User: The target is a transcriptional regulator of the AsnC family from Thermoanaerobacter, possibly just one domain of it.
Target sequence: MKLDELDFEIMRILQTDGRKSFREIAHILGKPESTIRLRYNQLVANNILRVVAIPDPKQVGFEVMAILCLKVDVVYLQEVAETLAKVEEVRFIAYTSGRYDLIVEIYMKSNDDLIKFMTGFLPQIKGIKECDLSIELKLFKDTYNWMNKA
Starting binder sequence: GRSRSRSRSRSRSRSRRGSRTFDADAVLDLAEELSDSSPEEIAAEAEEDFRANKGQLFGIRFVTPEQAASWYQSAVNVYREEAAAQ

A model of the two together, with the target as the first chain:
Amino acid sequence: MKLDELDFEIMRILQTDGRKSFREIAHILGKPESTIRLRYNQLVANNILRVVAIPDPKQVGFEVMAILCLKVDVVYLQEVAETLAKVEEVRFIAYTSGRYDLIVEIYMKSNDDLIKFMTGFLPQIKGIKECDLSIELKLFKDTYNWMNKA
Amino acid sequence: GRSRSRSRSRSRSRSRRGSRTFDADAVLDLAEELSDSSPEEIAAEAEEDFRANKGQLFGIRFVTPEQAASWYQSAVNVYREEAAAQ
Repeated sequence: MKLDELDFEIMRILQTDGRKSFREIAHILGKPESTIRLRYNQLVANNILRVVAIPDPKQVGFEVMAILCLKVDVVYLQEVAETLAKVEEVRFIAYTSGRYDLIVEIYMKSNDDLIKFMTGFLPQIKGIKECDLSIELKLFKDTYNWMNKA
Repeated sequence: GRSRSRSRSRSRSRSRRGSRTFDADAVLDLAEELSDSSPEEIAAEAEEDFRANKGQLFGIRFVTPEQAASWYQSAVNVYREEAAAQ
């Protein structure tokens, strides 16, 4: 699918307000509502755009957010990533080119749950050579409108 | 004599507590050592370890002694739950 400026404008609006109606988007952009609906459906069908709710974790009972930095034996990298991807509390996993091989963000309801994960679950995964854990203390920025300058 | 309570310098778990990488066995050993301790004793141990290691404990950088104390209590809680389930 080839993206054009209208596609980018639709996505920029939805990055700010994912519930903005097709009628409102059409009005802002000076286009027919049916055109906006068609482009939106194409973006979603091609996995280019996904519109979901993002609750604030702390306000809904996830008291502990942490970043797990892993060094992993290369022969186990795919298996480790796939195993961690099945864990619902794991929000994000990236293979990175820095000091660590995998960067993982996890949301837990409590320190107890985090410790159970770190001492019970994680050690059972073959291939993890090192693990650093950083507990997130304050969130300074968590936005999803990064296309506004494009 | 003079009490030089050196639990940190006398304990093998103390030498592993300052690790720069997470060490699940060290956490479990800590929890076992403190499994019969009161919340006040657990907090005191955590605060002592926090100061002695400048907040670097078990591959985690703690910012305050209270954060470390909360984490120590959780480790003990998890150990107690698993022991009770046996």
Every structure and every binding effect discussed here is computed, not measured. First swap: would the L28M variant hurt the binder's grip on the target?

Model: No, predicted binding should hold steady. Leu28 sits on the binder's helix 2 and rests against the target's Thr119. Met28 rests against the same residue. Both side chains are unpolar and similar in size, which probably explains the tie. A tie replaces nothing, so the starting design, with Leu28, remains the incumbent: the design each new round is compared with.

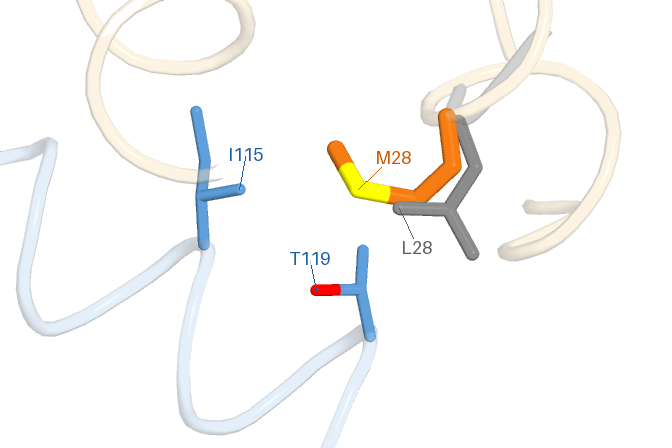
Close-up of L28M, with the old side chain in gray, the new one in orange and the target's Ile115 and Thr119 in blue. Here and below, any dashes link polar atoms that lie close in one sampled model; the text follows the consensus of the predictions, so the two can differ.

User: Next, two swaps on helix 4. Any binding penalty from Q67M/N77H?

Model: None is predicted; the pair is a bonus. In the incumbent, the binder's Gln67 only grazes the target's Ile135 and Leu137, and Asn77 has a glancing contact with Asp112. Met67 settles firmly against Ile135 and Leu137, while His77 forms a hydrogen bond to Asp112. An unpolar side chain probably suits that greasy pair better than glutamine does, though the round can't divide the credit between the swaps. Both are carried forward.

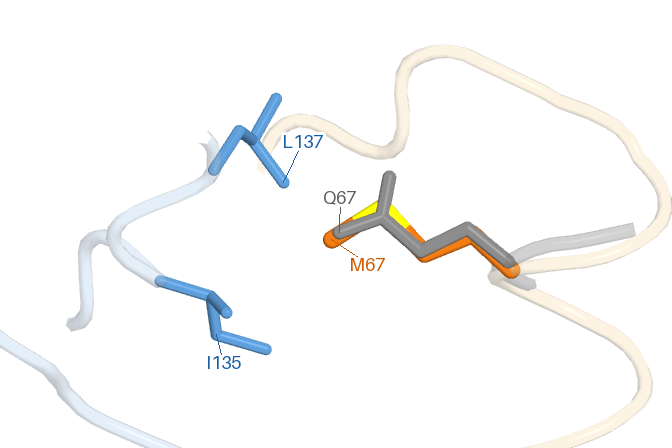
Close-up of Q67M beside the target's Ile135 and Leu137.

User: What happens to binding in the R20V/M67R/E81V variant?

Model: It likely goes down. Arg20, in a binder loop, lightly touches the target's Asp132, and Val20 does no more. Arg67 keeps only a weak contact with Leu137, where Met67 had packed against both Ile135 and Leu137. On helix 4, Glu81 forms a salt bridge with the target's Lys116; Val81 can't, and makes no lasting contact. The binder's Phe22 also loses its packing on Cys131. One plausible reason is that a charged arginine fits poorly against unpolar neighbors, but three swaps came together. The incumbent stays.

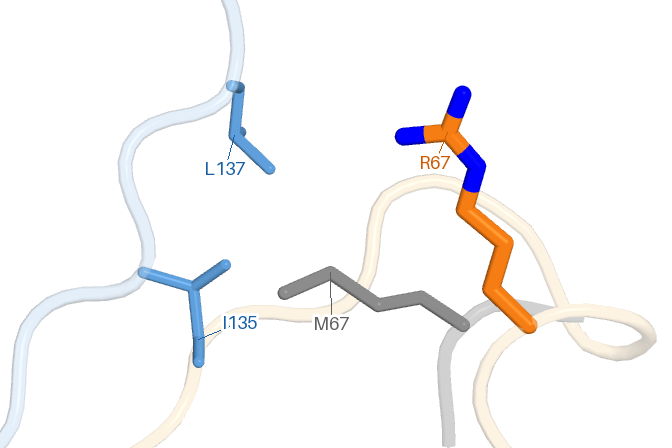
Close-up of M67R beside the target's Ile135 and Leu137.

User: Would the T21V/D36N/E45R variant hurt the binder's grip on the target?

Model: No, it is predicted to improve it. Only position 21, in a loop, meets the target: Thr21 packs against Glu130, and so does Val21. Position 36, in another loop, and position 45, on helix 3, have no lasting target contact before or after. The listed contacts therefore don't show where the gain comes from, and the three swaps can't be separated. Val21, Asn36 and Arg45 all join the incumbent.

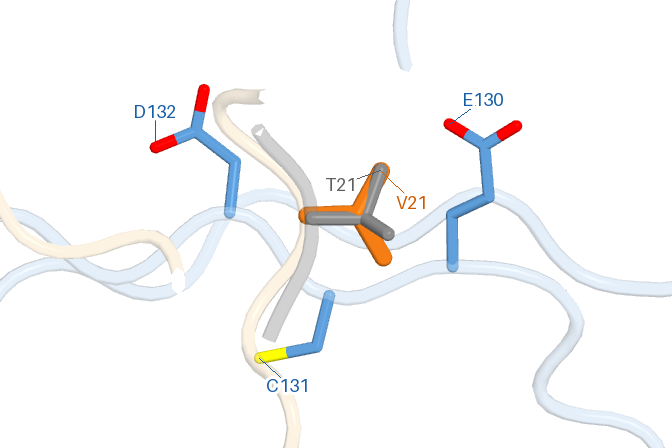
Close-up of T21V near the target's Glu130, Cys131 and Asp132.

User: Any binding penalty from R20K/M67L/E82D?

Model: Yes, a large one is predicted. Arg20 had brushed the target's Cys131 and Asp132; Lys20 holds neither, despite keeping the positive charge. Leu67 loses the packing that Met67 had on Ile135 and Leu137. Glu82, on helix 4, had a faint contact with Lys116, and Asp82 has none. Leucine is unpolar too, so greasiness alone may not be enough at position 67; methionine's longer, more flexible chain may matter. The round doesn't isolate that effect, and the incumbent is unchanged.

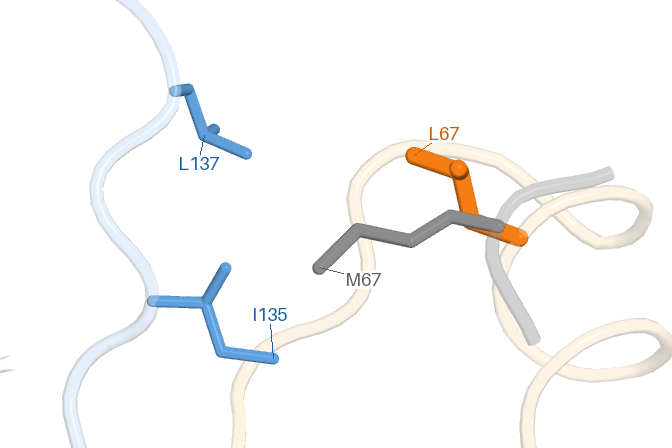
Close-up of M67L beside the target's Ile135 and Leu137.

User: What happens to binding in the F22L/L28Y/E81Q variant?

Model: It likely drops sharply. In the incumbent, the binder's Phe22 packs on Met118, Cys131 and Leu133, and its backbone hydrogen-bonds with Cys131. Leu22 keeps that backbone bond and two of the packing partners but loses Leu133. Tyr28 still rests on Thr119. Gln81 merely skims Lys116, where Glu81 had a salt bridge, perhaps because glutamine has no charge to offer the lysine. Elsewhere, the binder's Ile60 gains contacts with Met118 and Ile135, and Trp71 gains one with Met118, yet the prediction is still far worse. None of the three swaps is kept.

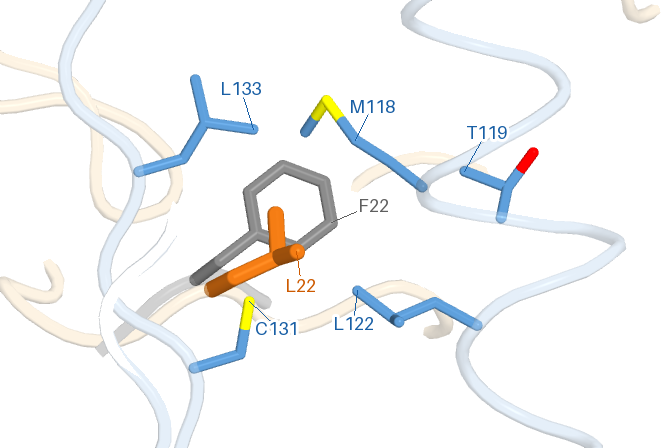
Close-up of F22L among the target's Met118, Thr119, Leu122, Cys131 and Leu133.

User: Would the R20P/E81K variant hurt the binder's grip on the target?

Model: Yes, it is predicted to weaken binding greatly. Pro20 loses Arg20's light touches on Cys131 and Asp132. Lys81 replaces the glutamate that had paired with the target's Lys116, and no lasting contact remains there. Phe22 also stops packing on Cys131. Two positive charges repel, which is a likely part of the trouble at position 81, though R20P may contribute as well. The incumbent keeps Arg20 and Glu81.

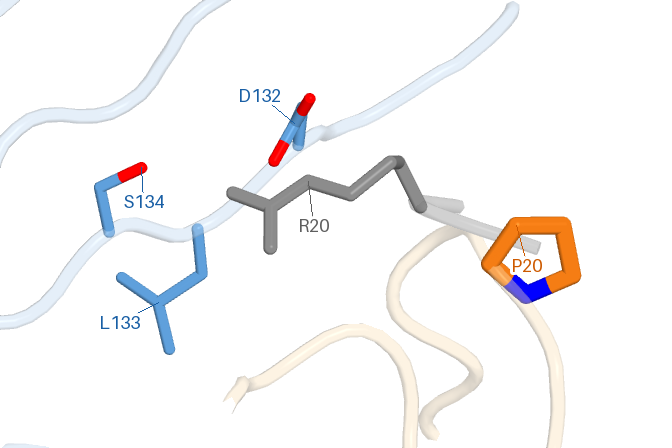
Close-up of R20P near the target's Asp132, Leu133 and Ser134.

User: Any binding penalty from R20G/S74V?

Model: Yes, a severe one is predicted. Ser74, on helix 4, packs against the target's Asn111 and Asp112 and hydrogen-bonds to Asp112. With the two swaps, the model no longer settles on a clear placement for the binder, so the new contacts can't be read. Valine's side chain can't form a hydrogen bond, which may be part of the problem, but glycine arrived at position 20 in the same round. The incumbent stands.

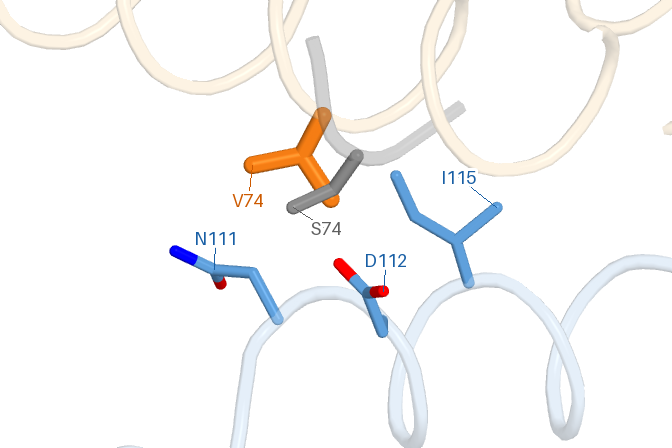
Close-up of S74V near the target's Asn111, Asp112 and Ile115.

User: Now a single swap in a loop. What happens to binding in the I60V variant?

Model: It likely goes up. Ile60 packs on the target's Leu133, and Val60 keeps that contact. Since this swap is alone, the predicted gain belongs to it. Valine is slightly smaller and just as unpolar, so it may simply fit a little better, although the contact list shows no difference. Val60 joins the incumbent.

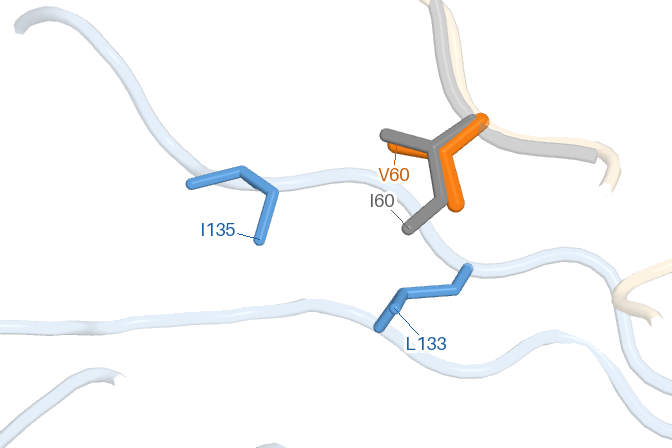
Close-up of I60V beside the target's Leu133 and Ile135.

User: Would the S9D/A24W/A83R variant hurt the binder's grip on the target?

Model: Yes, it is predicted to weaken binding. Position 9, on helix 1, and position 83, on helix 4, make no lasting target contact before or after. On helix 2, Ala24 packs on Thr119; Trp24 does too, and adds Pro123. The binder's Trp71 also gains a hydrogen bond to the target's Asn111. More contact comes with a worse prediction, so the contacts don't explain this result. The incumbent keeps Ser9, Ala24 and Ala83.

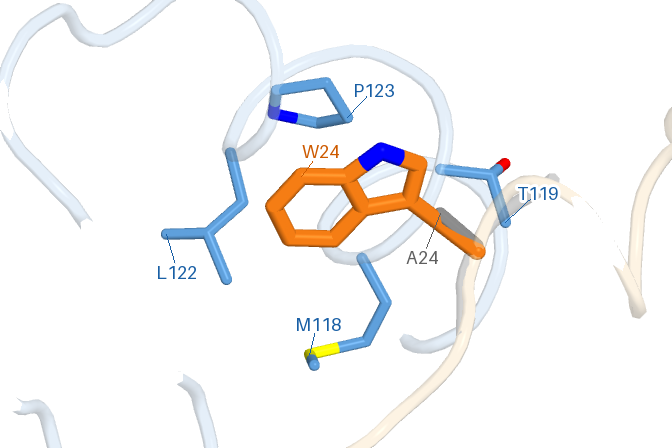
Close-up of A24W near the target's Met118, Thr119, Leu122 and Pro123.

User: Any binding penalty from V21L/L28M/V78I?

Model: Yes, a large one is predicted, even though every listed contact survives. Leu21 still packs on Glu130, Met28 on Thr119, and Ile78, on helix 4, on Asp112, Ile115 and Lys116, just as Val78 did. Trp71 even gains a hydrogen bond to Asn111. L28M was neutral alone in the starting design, so suspicion leans toward the other two swaps. Each adds bulk to a valine, and these spots may have little room to spare. The incumbent is unchanged.

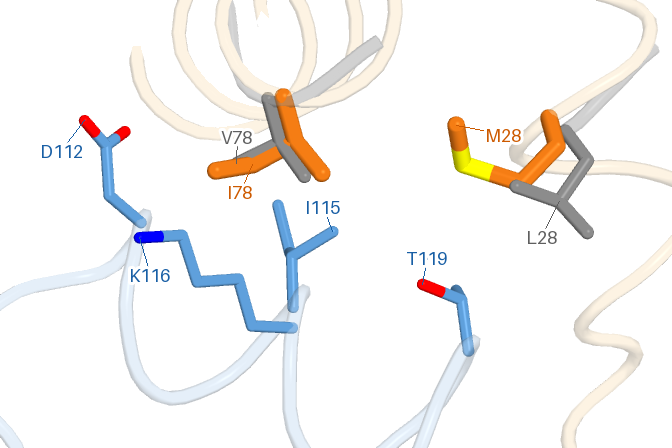
Close-up of V78I and L28M near the target's Asp112, Ile115, Lys116 and Thr119.

User: What happens to binding in the V78L/E81K variant?

Model: It likely falls a long way. Leu78 keeps all of Val78's partners: Asp112, Ile115 and Lys116. Lys81 gives up the salt bridge with Lys116 and finds no steady partner instead. Trp71 again gains a hydrogen bond to Asn111, without rescuing the prediction. Placing one lysine near another is the more visible fault, since like charges repel, but V78L can't be cleared. Val78 and Glu81 stay in the incumbent.

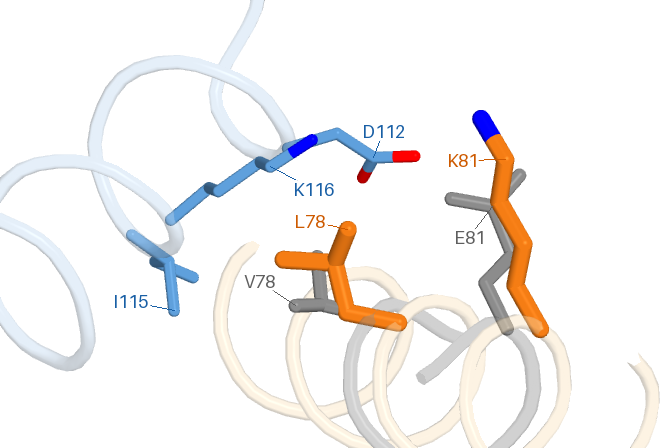
Close-up of V78L and E81K near the target's Asp112, Ile115 and Lys116.

User: Would the A24V/L28E/H77N variant hurt the binder's grip on the target?

Model: Yes, it is predicted to weaken binding severely. Val24 keeps Ala24's packing on Thr119 and adds Pro123. Asn77 keeps the hydrogen bond to Asp112 that His77 made. The visible loss is at position 28, where Glu28 barely meets Thr119, while Leu28 had packed there. A charged side chain prefers water to a packed contact, a likely but unproven reason. The incumbent holds.

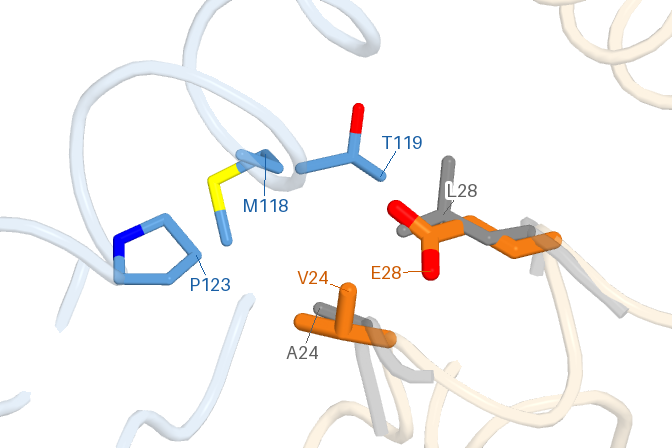
Close-up of A24V and L28E near the target's Met118, Thr119 and Pro123.

User: Any binding penalty from R20I/S74A/A75H?

Model: Yes, a heavy one is predicted. The incumbent's Arg20 touches Cys131 and Asp132 lightly, Ser74 packs on Asn111 and Asp112 with a hydrogen bond to the latter, and Ala75, on helix 4, grazes Ile115. The variant has no trustworthy placement, so its own contacts are unknown. Alanine can't replace serine's side-chain hydrogen bond, which may hurt, but the other two swaps could matter as much. All three are dropped.

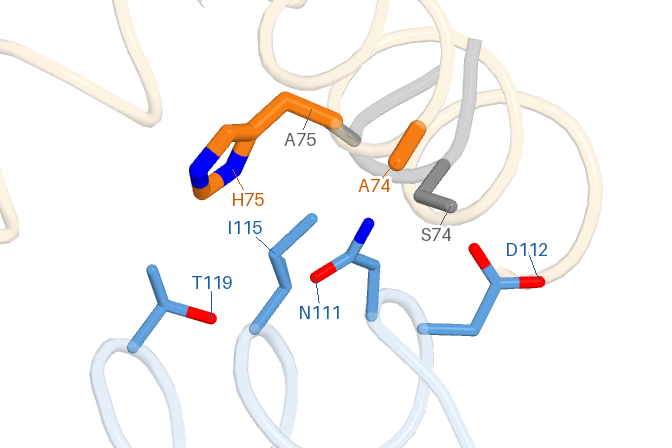
Close-up of S74A and A75H near the target's Asn111, Asp112, Ile115 and Thr119.

User: What happens to binding in the F22L/V60A/W71Y variant?

Model: It likely plunges. Phe22 packs on Met118, Cys131 and Leu133; Val60 packs on Leu133; and Trp71, on helix 4, packs on Leu114, Ile115 and Leu133. The model can't place the variant with any certainty. All three swaps shrink a side chain facing this unpolar patch, so lost greasy contact is a reasonable suspicion, with no way to rank the three. The incumbent keeps Phe22, Val60 and Trp71.

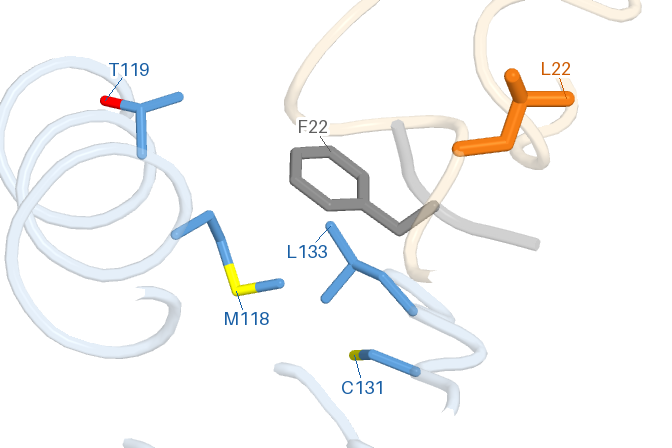
Close-up of F22L laid onto the earlier design's pose, with the target's Met118, Thr119, Cys131 and Leu133.

User: Would the F22M/A24S/E81Y variant hurt the binder's grip on the target?

Model: Yes, binding is predicted to be far weaker. The swaps touch three contacts: Phe22 with its unpolar neighbors, Ala24 on Thr119, and the salt bridge from Glu81 to Lys116. Again no dependable arrangement emerges, so what replaces them is unknown. Tyrosine lacks the negative charge that pairs with lysine, one likely cost among possibly several. The incumbent is unchanged.

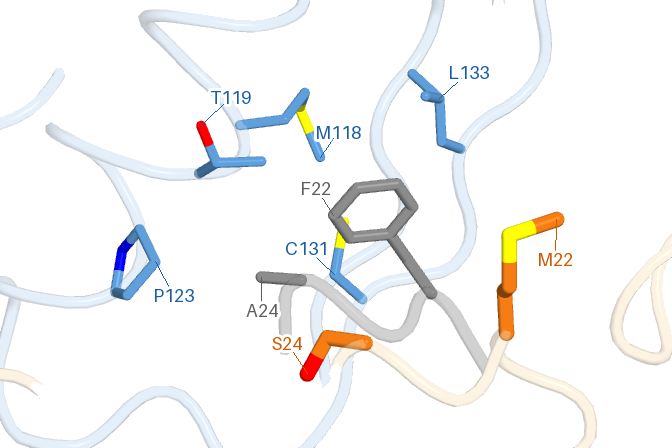
Close-up of F22M and A24S laid onto the earlier design's pose, with the target's Met118, Thr119, Pro123, Cys131 and Leu133.

User: Any binding penalty from M67Q/H77N?

Model: Yes, a plain one is predicted. Gln67 only skims Ile135 and Leu137, where Met67 had packed, and Asn77 drops from a hydrogen bond with Asp112 to a passing touch. This undoes the two swaps from the second round, now in the improved design, and the predicted benefit shrinks with them. Glutamine's polarity probably suits the unpolar pair poorly, but the two positions again move together. Met67 and His77 stay.

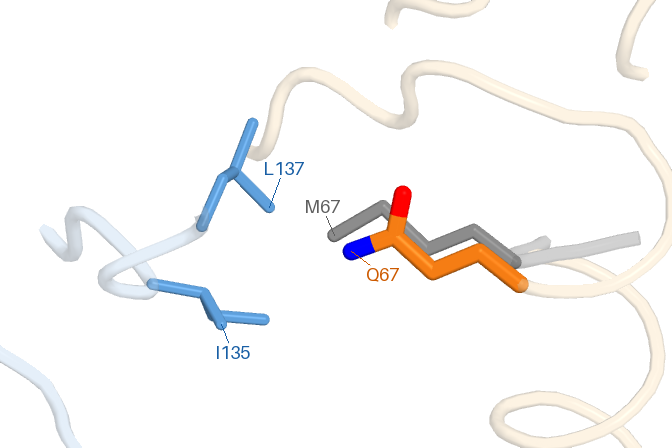
Close-up of M67Q beside the target's Ile135 and Leu137.

User: What happens to binding in the A24T/L28E variant?

Model: It likely goes down steeply. Thr24 still packs on Thr119, but Glu28 has only a marginal contact there, and Phe22 loses its packing on Cys131. As before with L28E, a charge where an unpolar side chain had packed is a likely problem, though A24T came with it. The incumbent survives.

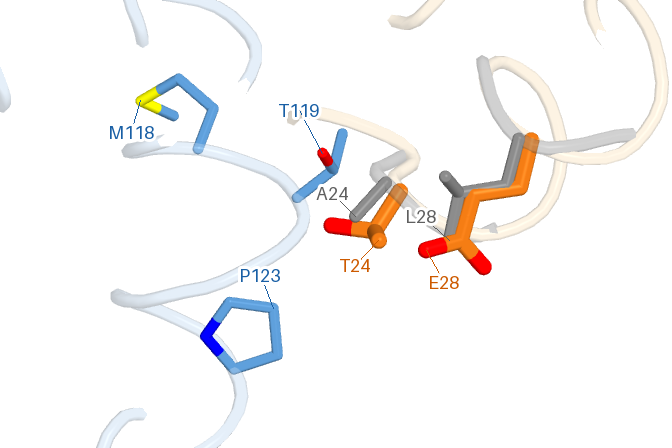
Close-up of A24T and L28E near the target's Met118, Thr119 and Pro123.

User: So which design is best overall, and what does it carry?

Model: The best is the incumbent set by I60V. It carries Q67M, N77H, T21V, D36N, E45R and I60V, and is predicted to bind far better than the starting design.
Final binder sequence: GRSRSRSRSRSRSRSRRGSRVFDADAVLDLAEELSNSSPEEIAARAEEDFRANKGQLFGVRFVTPEMAASWYQSAVHVYREEAAAQ

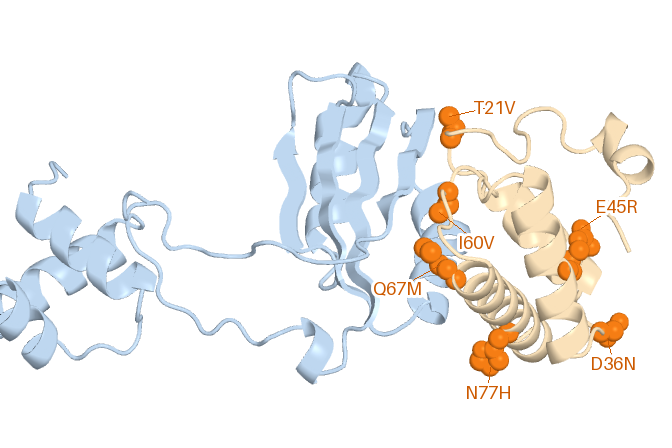
The whole final complex, with the target in pale blue, the binder in pale orange and the side chains that differ from the start as orange spheres.

User: What does this target want from a binder?

Model: The predictions favor an unpolar core with polar contacts along one side. In the core, the binder's Phe22, Val60 and Trp71 meet the target's Leu133, with Phe22 also reaching Met118 and Cys131, and Trp71 reaching Leu114 and Ile115. Large aromatics are favored at 22 and 71, since every round that replaced them lost, always alongside other swaps. Valine at 60 has the clearest support, having been tested alone.

Position 67 wants a long, unpolar side chain against Ile135 and Leu137: methionine is favored, while arginine, leucine and glutamine all appeared in losing rounds. Position 28 wants an unpolar residue on Thr119. Leucine and methionine tied there, and both rounds with glutamate did badly. Small alanine at 24 is the safe choice, because larger side chains gained contacts without a better prediction.

On the polar side, Glu81 should stay to pair with Lys116; valine, glutamine, lysine and tyrosine all came with losses. Ser74 and His77 both hydrogen-bond to Asp112 and are worth keeping, although asparagine at 77 sometimes holds that bond. Valine is favored at 21 and 78, with the caution that its alternatives were never tested alone. The same caution applies to Arg20, whose contacts are slight but whose every replacement sat in a losing round.

What to avoid, then, is charge against the unpolar patch, a positive charge facing Lys116, and the assumption that more contacts mean stronger predicted binding.